Designing a minibinder against a DUF458 domain-containing protein

A phenylalanine on a loop near the N-terminus of the target, a DUF458 domain-containing protein, touches two helices of the starting binder at once. Beside it lie strands with a largely nonpolar face and charged residues at either end. The binder is a helical protein of 74 residues. All structures, outcomes and effects on binding described here are computed predictions, not measurements.

Target sequence: MLWRKFSGEPIHLPIKEAVETAIKNETAAGNKLKVCIGTDSQVKGQETEFATVIVFLREGHGGFMYINNDKTRQKYSIKERMLVEVAKSIEIAYELCHLFTTYDVDMEVHADINTNPQFKSNDALREAMGYILGMGFAFKAKPEAFASSSCANKVVN

Starting binder: MSLVSKLQEKIKNSNTVEEAKKAAEEIKKEAKDLSADDLELIMAAAMFEFRGSDNEEKDELYDELKEVYLKKIQ

A model of the two together, with the target as the first chain:
Amino acid sequence: MLWRKFSGEPIHLPIKEAVETAIKNETAAGNKLKVCIGTDSQVKGQETEFATVIVFLREGHGGFMYINNDKTRQKYSIKERMLVEVAKSIEIAYELCHLFTTYDVDMEVHADINTNPQFKSNDALREAMGYILGMGFAFKAKPEAFASSSCANKVVN
Amino acid sequence: MSLVSKLQEKIKNSNTVEEAKKAAEEIKKEAKDLSADDLELIMAAAMFEFRGSDNEEKDELYDELKEVYLKKIQ
Repeated sequence: MLWRKFSGEPIHLPIKEAVETAIKNETAAGNKLKVCIGTDSQVKGQETEFATVIVFLREGHGGFMYINNDKTRQKYSIKERMLVEVAKSIEIAYELCHLFTTYDVDMEVHADINTNPQFKSNDALREAMGYILGMGFAFKAKPEAFASSSCANKVVN
Repeated sequence: MSLVSKLQEKIKNSNTVEEAKKAAEEIKKEAKDLSADDLELIMAAAMFEFRGSDNEEKDELYDELKEVYLKKIQ
């Protein structure tokens, strides 16, 4: 699937190479990075669109992000859609985690794992999460508004 | 707290459409004094809080802010 800069410019390299290049360029410029990975979704008509984001935070000010969009006509309950969001974030973090270790870049995954029974019963995702945690990286809950619901969900949760 | 952090917190604390509108107006006002990279971080918060909300009015606010960003990088 094609990744893009926030400007819309396509990234033609494999994502791992693009992220490594970004880390090298930022380090050469004197910037210390932290990376946040998260996925959100939106339902429009008969389609669900997932957006997975790699956010590069510079110590101090500024940053940039890489985005992957995945559109599907698959119907999801709210709980199923949240599980797919978690899965997409874990998959990218798992693919990139050794790169972050190599370059001493901190990473955290923003995902709602504590409130999803379908995550708790998913052995493969829990195993991938355990691997990422074992490398010293963190998982943080998204704010409830991130959880693909209206402001009312933020208040309830 | 930096201007970027304050604007990100304003987005994150927008519980109603009216609060989201006020946050978006403040971002538009400050945009000329923000670097493109600083605005991009603010857009990350807007992506999660406005676009991800499944609220059409908040989705429109996101689109408006995205246009401000795109004009800034031209």

Mutations are always in the binder. Each design is compared with the baseline, the best design up to that point.

The first design is E40I/K66Y. E40, in helix 3, rests against target F6, F64 and M65 and hydrogen-bonds to the M65 backbone, while K66, in helix 4, lies on F6. The calculation strongly disfavors the pair. No reliable binding pose emerges, possibly because isoleucine cannot make that hydrogen bond, though either mutation could be responsible.

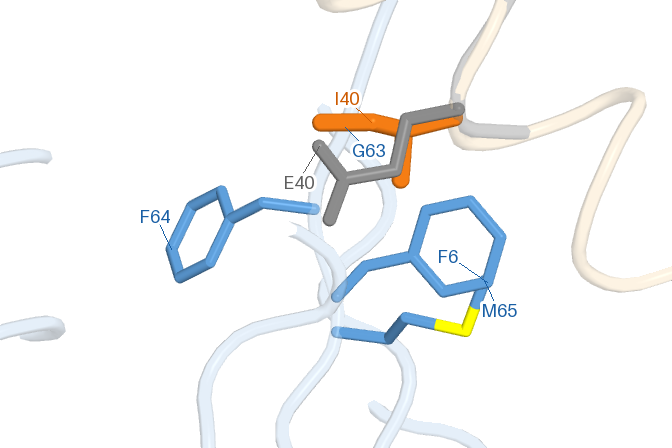
E40I on the baseline pose near target F6, F64 and M65, with the old side chain gray, the new one orange and the target blue. These views use one predicted model apiece and draw its polar contacts as dashes; some don't hold up in repeat predictions, and the text doesn't count them.

M47I changes a helix 3 methionine that touches target F6 and V53. It is favored by the calculation and becomes the baseline. Isoleucine keeps V53 and trades F6 for M65, while binder F48 loses its contact with V53. A shorter, stiffer side chain may fit these nonpolar strands better.

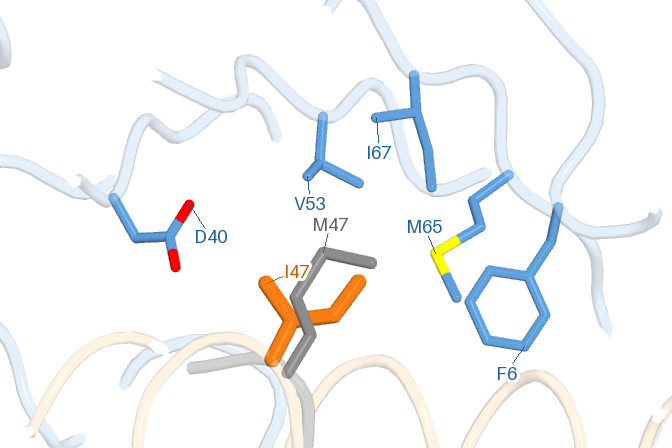
M47I with target F6, V53 and M65.

E40F replaces only the glutamate that meets target F6, F64 and the M65 backbone. The calculation strongly disfavors it and finds no dependable pose. A nonpolar ring might seem to suit these neighbors, but it adds bulk and gives up the hydrogen bond, which probably matters more.

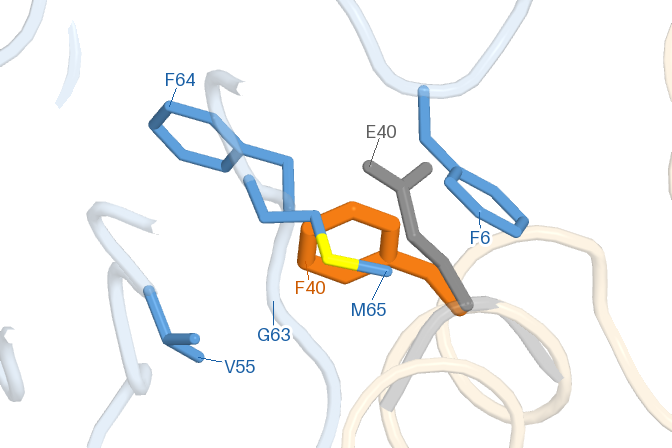
E40F on the baseline pose, beside target F6, F64 and M65.

A44V/R51W alters two helix 3 positions. A44 touches target M65 and F146, and R51 forms salt bridges with target D40 and E49 and hydrogen bonds with Q42. This design is strongly favored, and both mutations enter the baseline. Valine adds a contact with target V55. Tryptophan keeps hydrogen bonds to Q42 and spreads over target S41, Q42, E49, F50 and A51. Binder F48 regains V53 as I47 loses it, and binder D38 loses a hydrogen bond to the target G62 backbone. Broader packing plausibly outweighs the lost salt bridges, though the credit cannot be divided between the mutations.

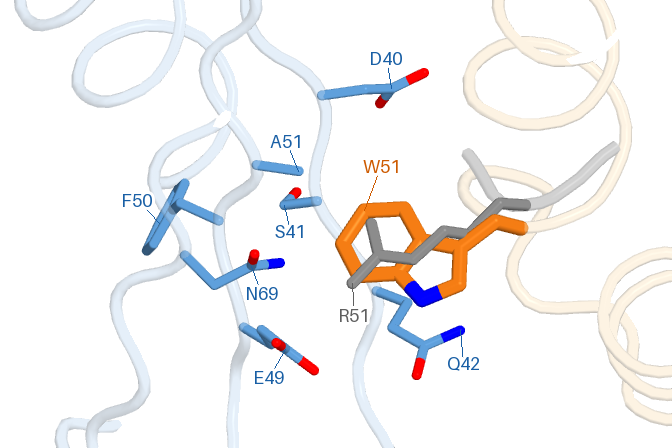
R51W with target D40, S41, Q42, E49, F50 and A51.

G52I puts a side chain on a helix 3 glycine that only grazes target D40 and S41. The result is strongly disfavored. Isoleucine finds no lasting partner, and although binder I47 picks up F6, the W51 backbone loses its hydrogen bond to target Q42 and binder D54 loses its bond to the V43 backbone. Glycine probably lets the helix end approach the strand closely.

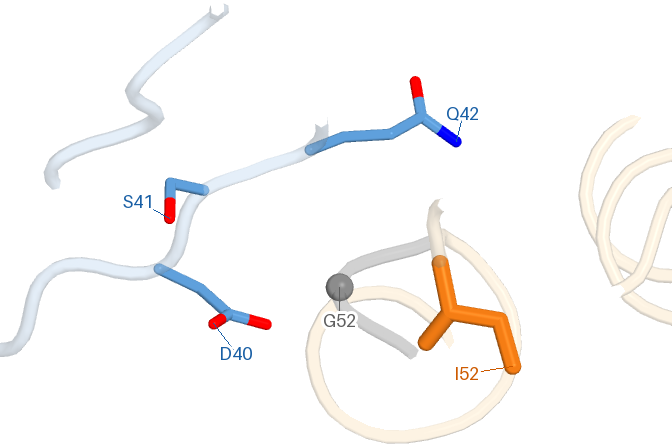
G52I with target D40, S41 and Q42.

In V44I/F48V, one helix 3 side chain grows and another shrinks. V44 sits against target V55, M65 and F146, and F48 covers target G38, T39, D40, V53 and F146. The calculation comes down heavily against the design and cannot place it reliably. Valine may leave empty the space that the ring fills over G38, or isoleucine may crowd position 44.

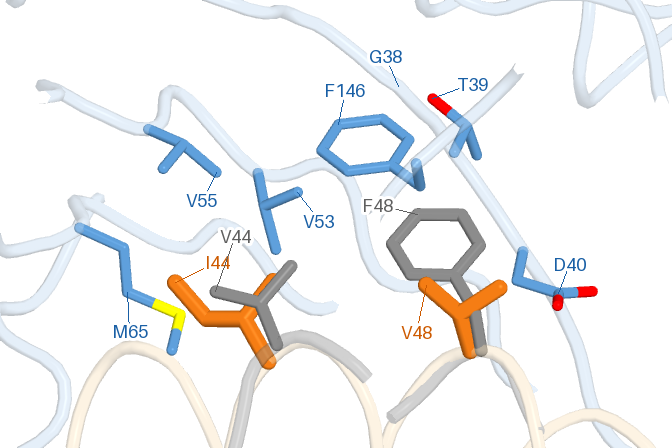
V44I/F48V on the baseline pose, with target G38, V53, V55, M65 and F146.

F48Y/K66T adds a hydroxyl to the ring over target G38 and shortens the lysine lying on target F6. It is strongly disfavored, with no trustworthy pose. The hydroxyl may be buried without a partner, and threonine may fall short of F6, but the two effects are not separated.

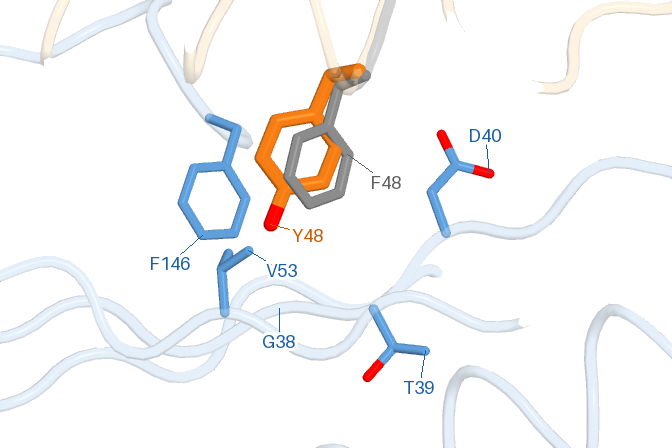
F48Y on the baseline pose, with target G38, D40, V53 and F146.

D37W replaces the helix 3 aspartate that forms a salt bridge with target R58. The calculation strongly disfavors the mutation, and the pose becomes uncertain. This edge of the site appears to need a small, negative partner for the arginine.

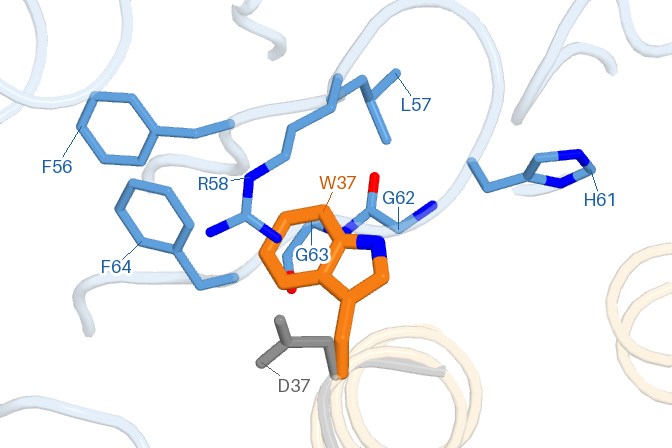
D37W on the baseline pose, near target L57, R58 and G62.

I47M/W51R restores two starting residues while keeping V44. I47 touches target M65, and W51 covers target S41, Q42 and E49 through A51. The reversal is strongly disfavored. Methionine touches V53 and M65, and arginine pairs with E49 but packs only against Q42. Binder K66 also comes close to the like-charged target R4. The lost ring coverage is a likely cause, although undoing M47I may contribute.

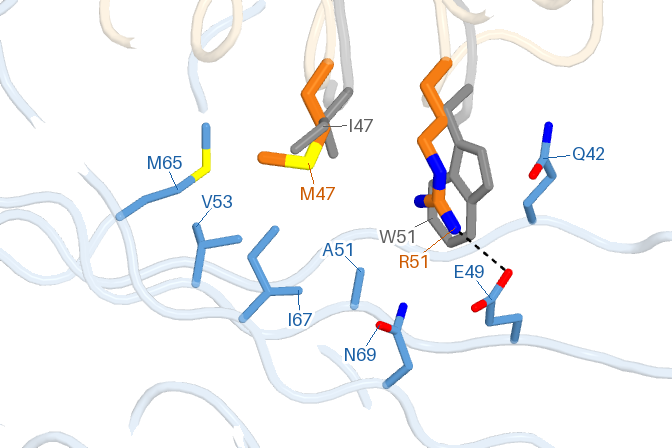
I47M/W51R with target Q42, E49, A51, V53 and M65.

K12R/E40L changes a helix 1 lysine resting on target A147, along with the glutamate bonded to the target M65 backbone. Strongly disfavored by the calculation, it has no reliable pose. Leucine is near glutamate in size, which points toward the missing hydrogen bond, though K12R could share the blame.

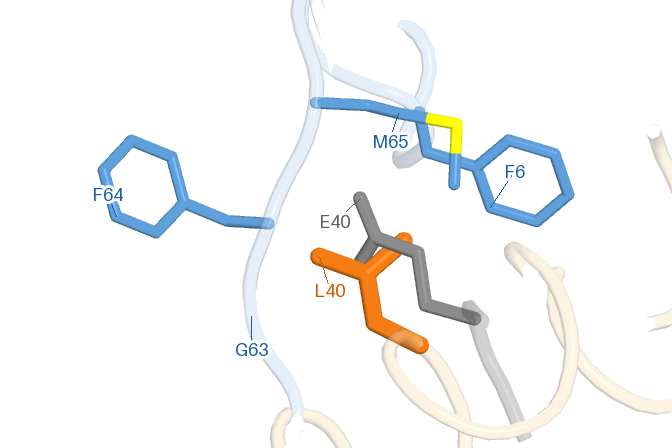
E40L with target F6, F64 and M65.

L41F/D54E enlarges two residues. L41, in helix 3, nestles against target L57, G62 and G63, and D54, in the following loop, binds the target V43 backbone and R81. The calculation strongly disfavors this combination. Phenylalanine retains only G62, and glutamate holds no steady contact. Binder I47 gains F6 and V53, but V44 loses F146 and the W51 backbone loses its bond to Q42. One or both larger side chains probably shift the helix.

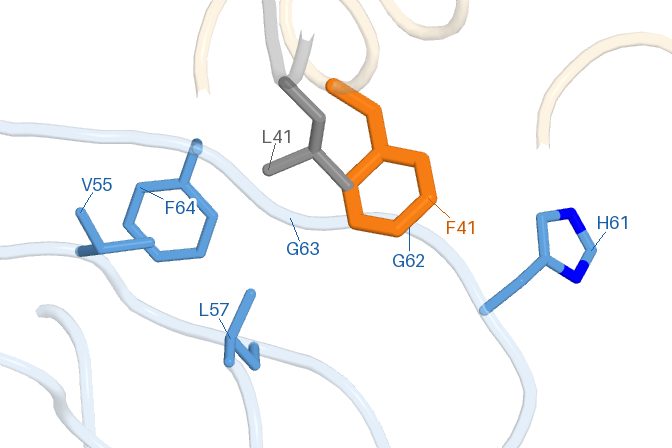
L41F with target L57, G62 and G63.

D38S changes a helix 3 aspartate that now just brushes target G62. The calculation is essentially indifferent, and the baseline stays. Serine makes no stable contact, suggesting that this position contributes little.

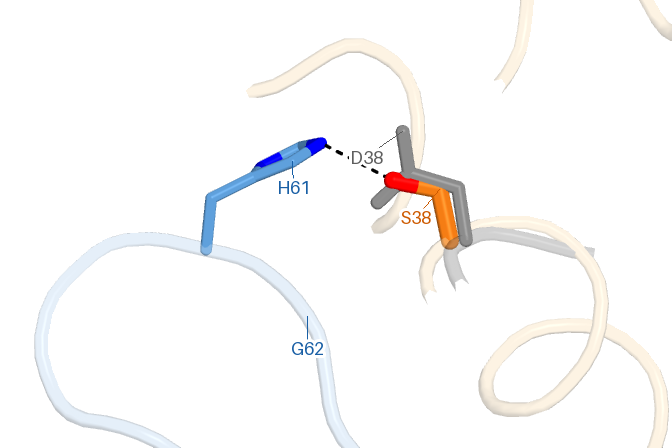
D38S with target H61 and G62.

L70Q replaces a helix 4 leucine in marginal contact with target S7. It is strongly disfavored. Glutamine makes no steady contact, and so small a change at the interface does not explain the result. Leucine may help hold the binder's own helices together.

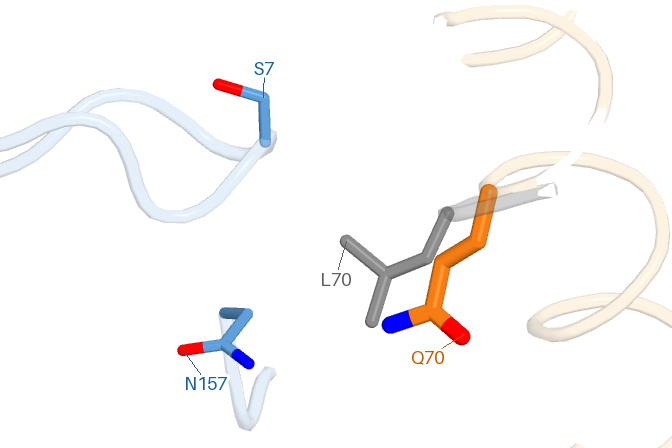
L70Q with target S7 and N157.

A45I/W51R pairs a mutation at a helix 3 alanine, which has no regular target contact, with replacement of the tryptophan over target S41, Q42 and E49 through A51. The calculation strongly disfavors it. Isoleucine reaches target F146, and arginine recovers salt bridges to target D40 and E49, but the broad ring contact is gone. This again suggests that tryptophan suits the position better than arginine, although A45I may do harm of its own.

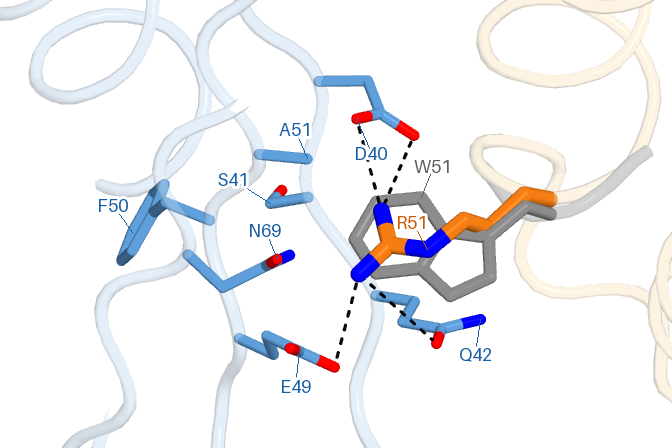
W51R with target D40, Q42, E49, F50 and A51.

I73Y changes the isoleucine near the end of helix 4 that rests on target S7. This mutation is strongly disfavored and leaves no credible pose. The ring may be too large here, but that lone contact does not explain so large an effect.

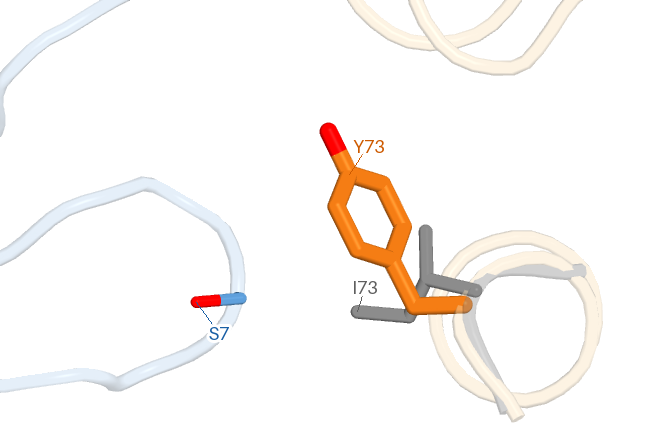
I73Y on the baseline pose, beside target S7.

E40K/L70E reverses the charge of the residue bonded to the target M65 backbone and puts a charge on the residue skimming target S7. The calculation strongly disfavors it and gives no settled pose. Lysine cannot accept a backbone hydrogen bond, and since other single mutations at both positions are also disfavored, both may contribute.

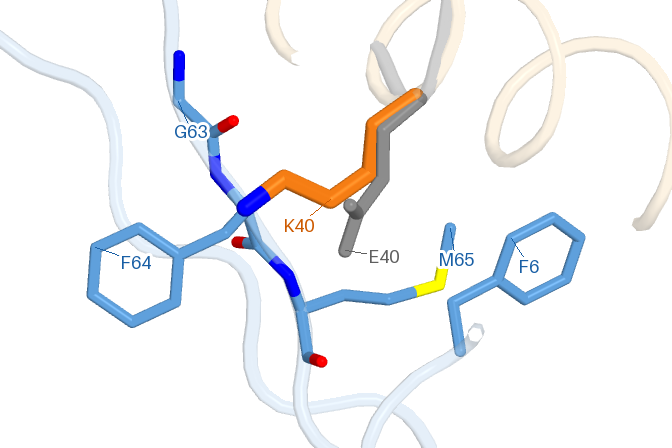
E40K on the baseline pose, with target F6, F64 and M65.

The best design overall is A44V/M47I/R51W. It is strongly favored over the start, and its interface is predicted with confidence.

Final binder: MSLVSKLQEKIKNSNTVEEAKKAAEEIKKEAKDLSADDLELIMVAAIFEFWGSDNEEKDELYDELKEVYLKKIQ

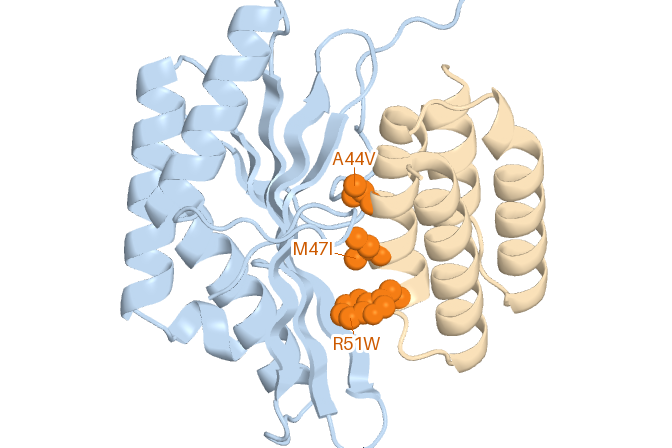
The final complex, with the target pale blue, the binder pale orange and the mutated side chains as orange spheres.

The predictions favor a helix 3 with closely fitted nonpolar side chains along the target's strands: leucine at 41, valine at 44, isoleucine at 47 and phenylalanine at 48. They favor tryptophan at 51, covering the strands around target Q42, with glycine beside it at 52. The preferences at 41, 44, 48 and 51 rest on paired mutations and are less certain.

Around this core, the calculation prefers to keep the acidic anchors: binder D37 for target R58, E40 for the M65 backbone and, less certainly, D54 for V43 and R81. Binder D59 pairs with target Q42 and K44 but is untested. Helix 4 covers target F6 and S7 and fares best with L70 and I73 retained, while position 38 tolerates serine. The predictions argue against trading an anchor for a hydrophobic residue, adding bulk at 52 or 73, and making position 70 polar.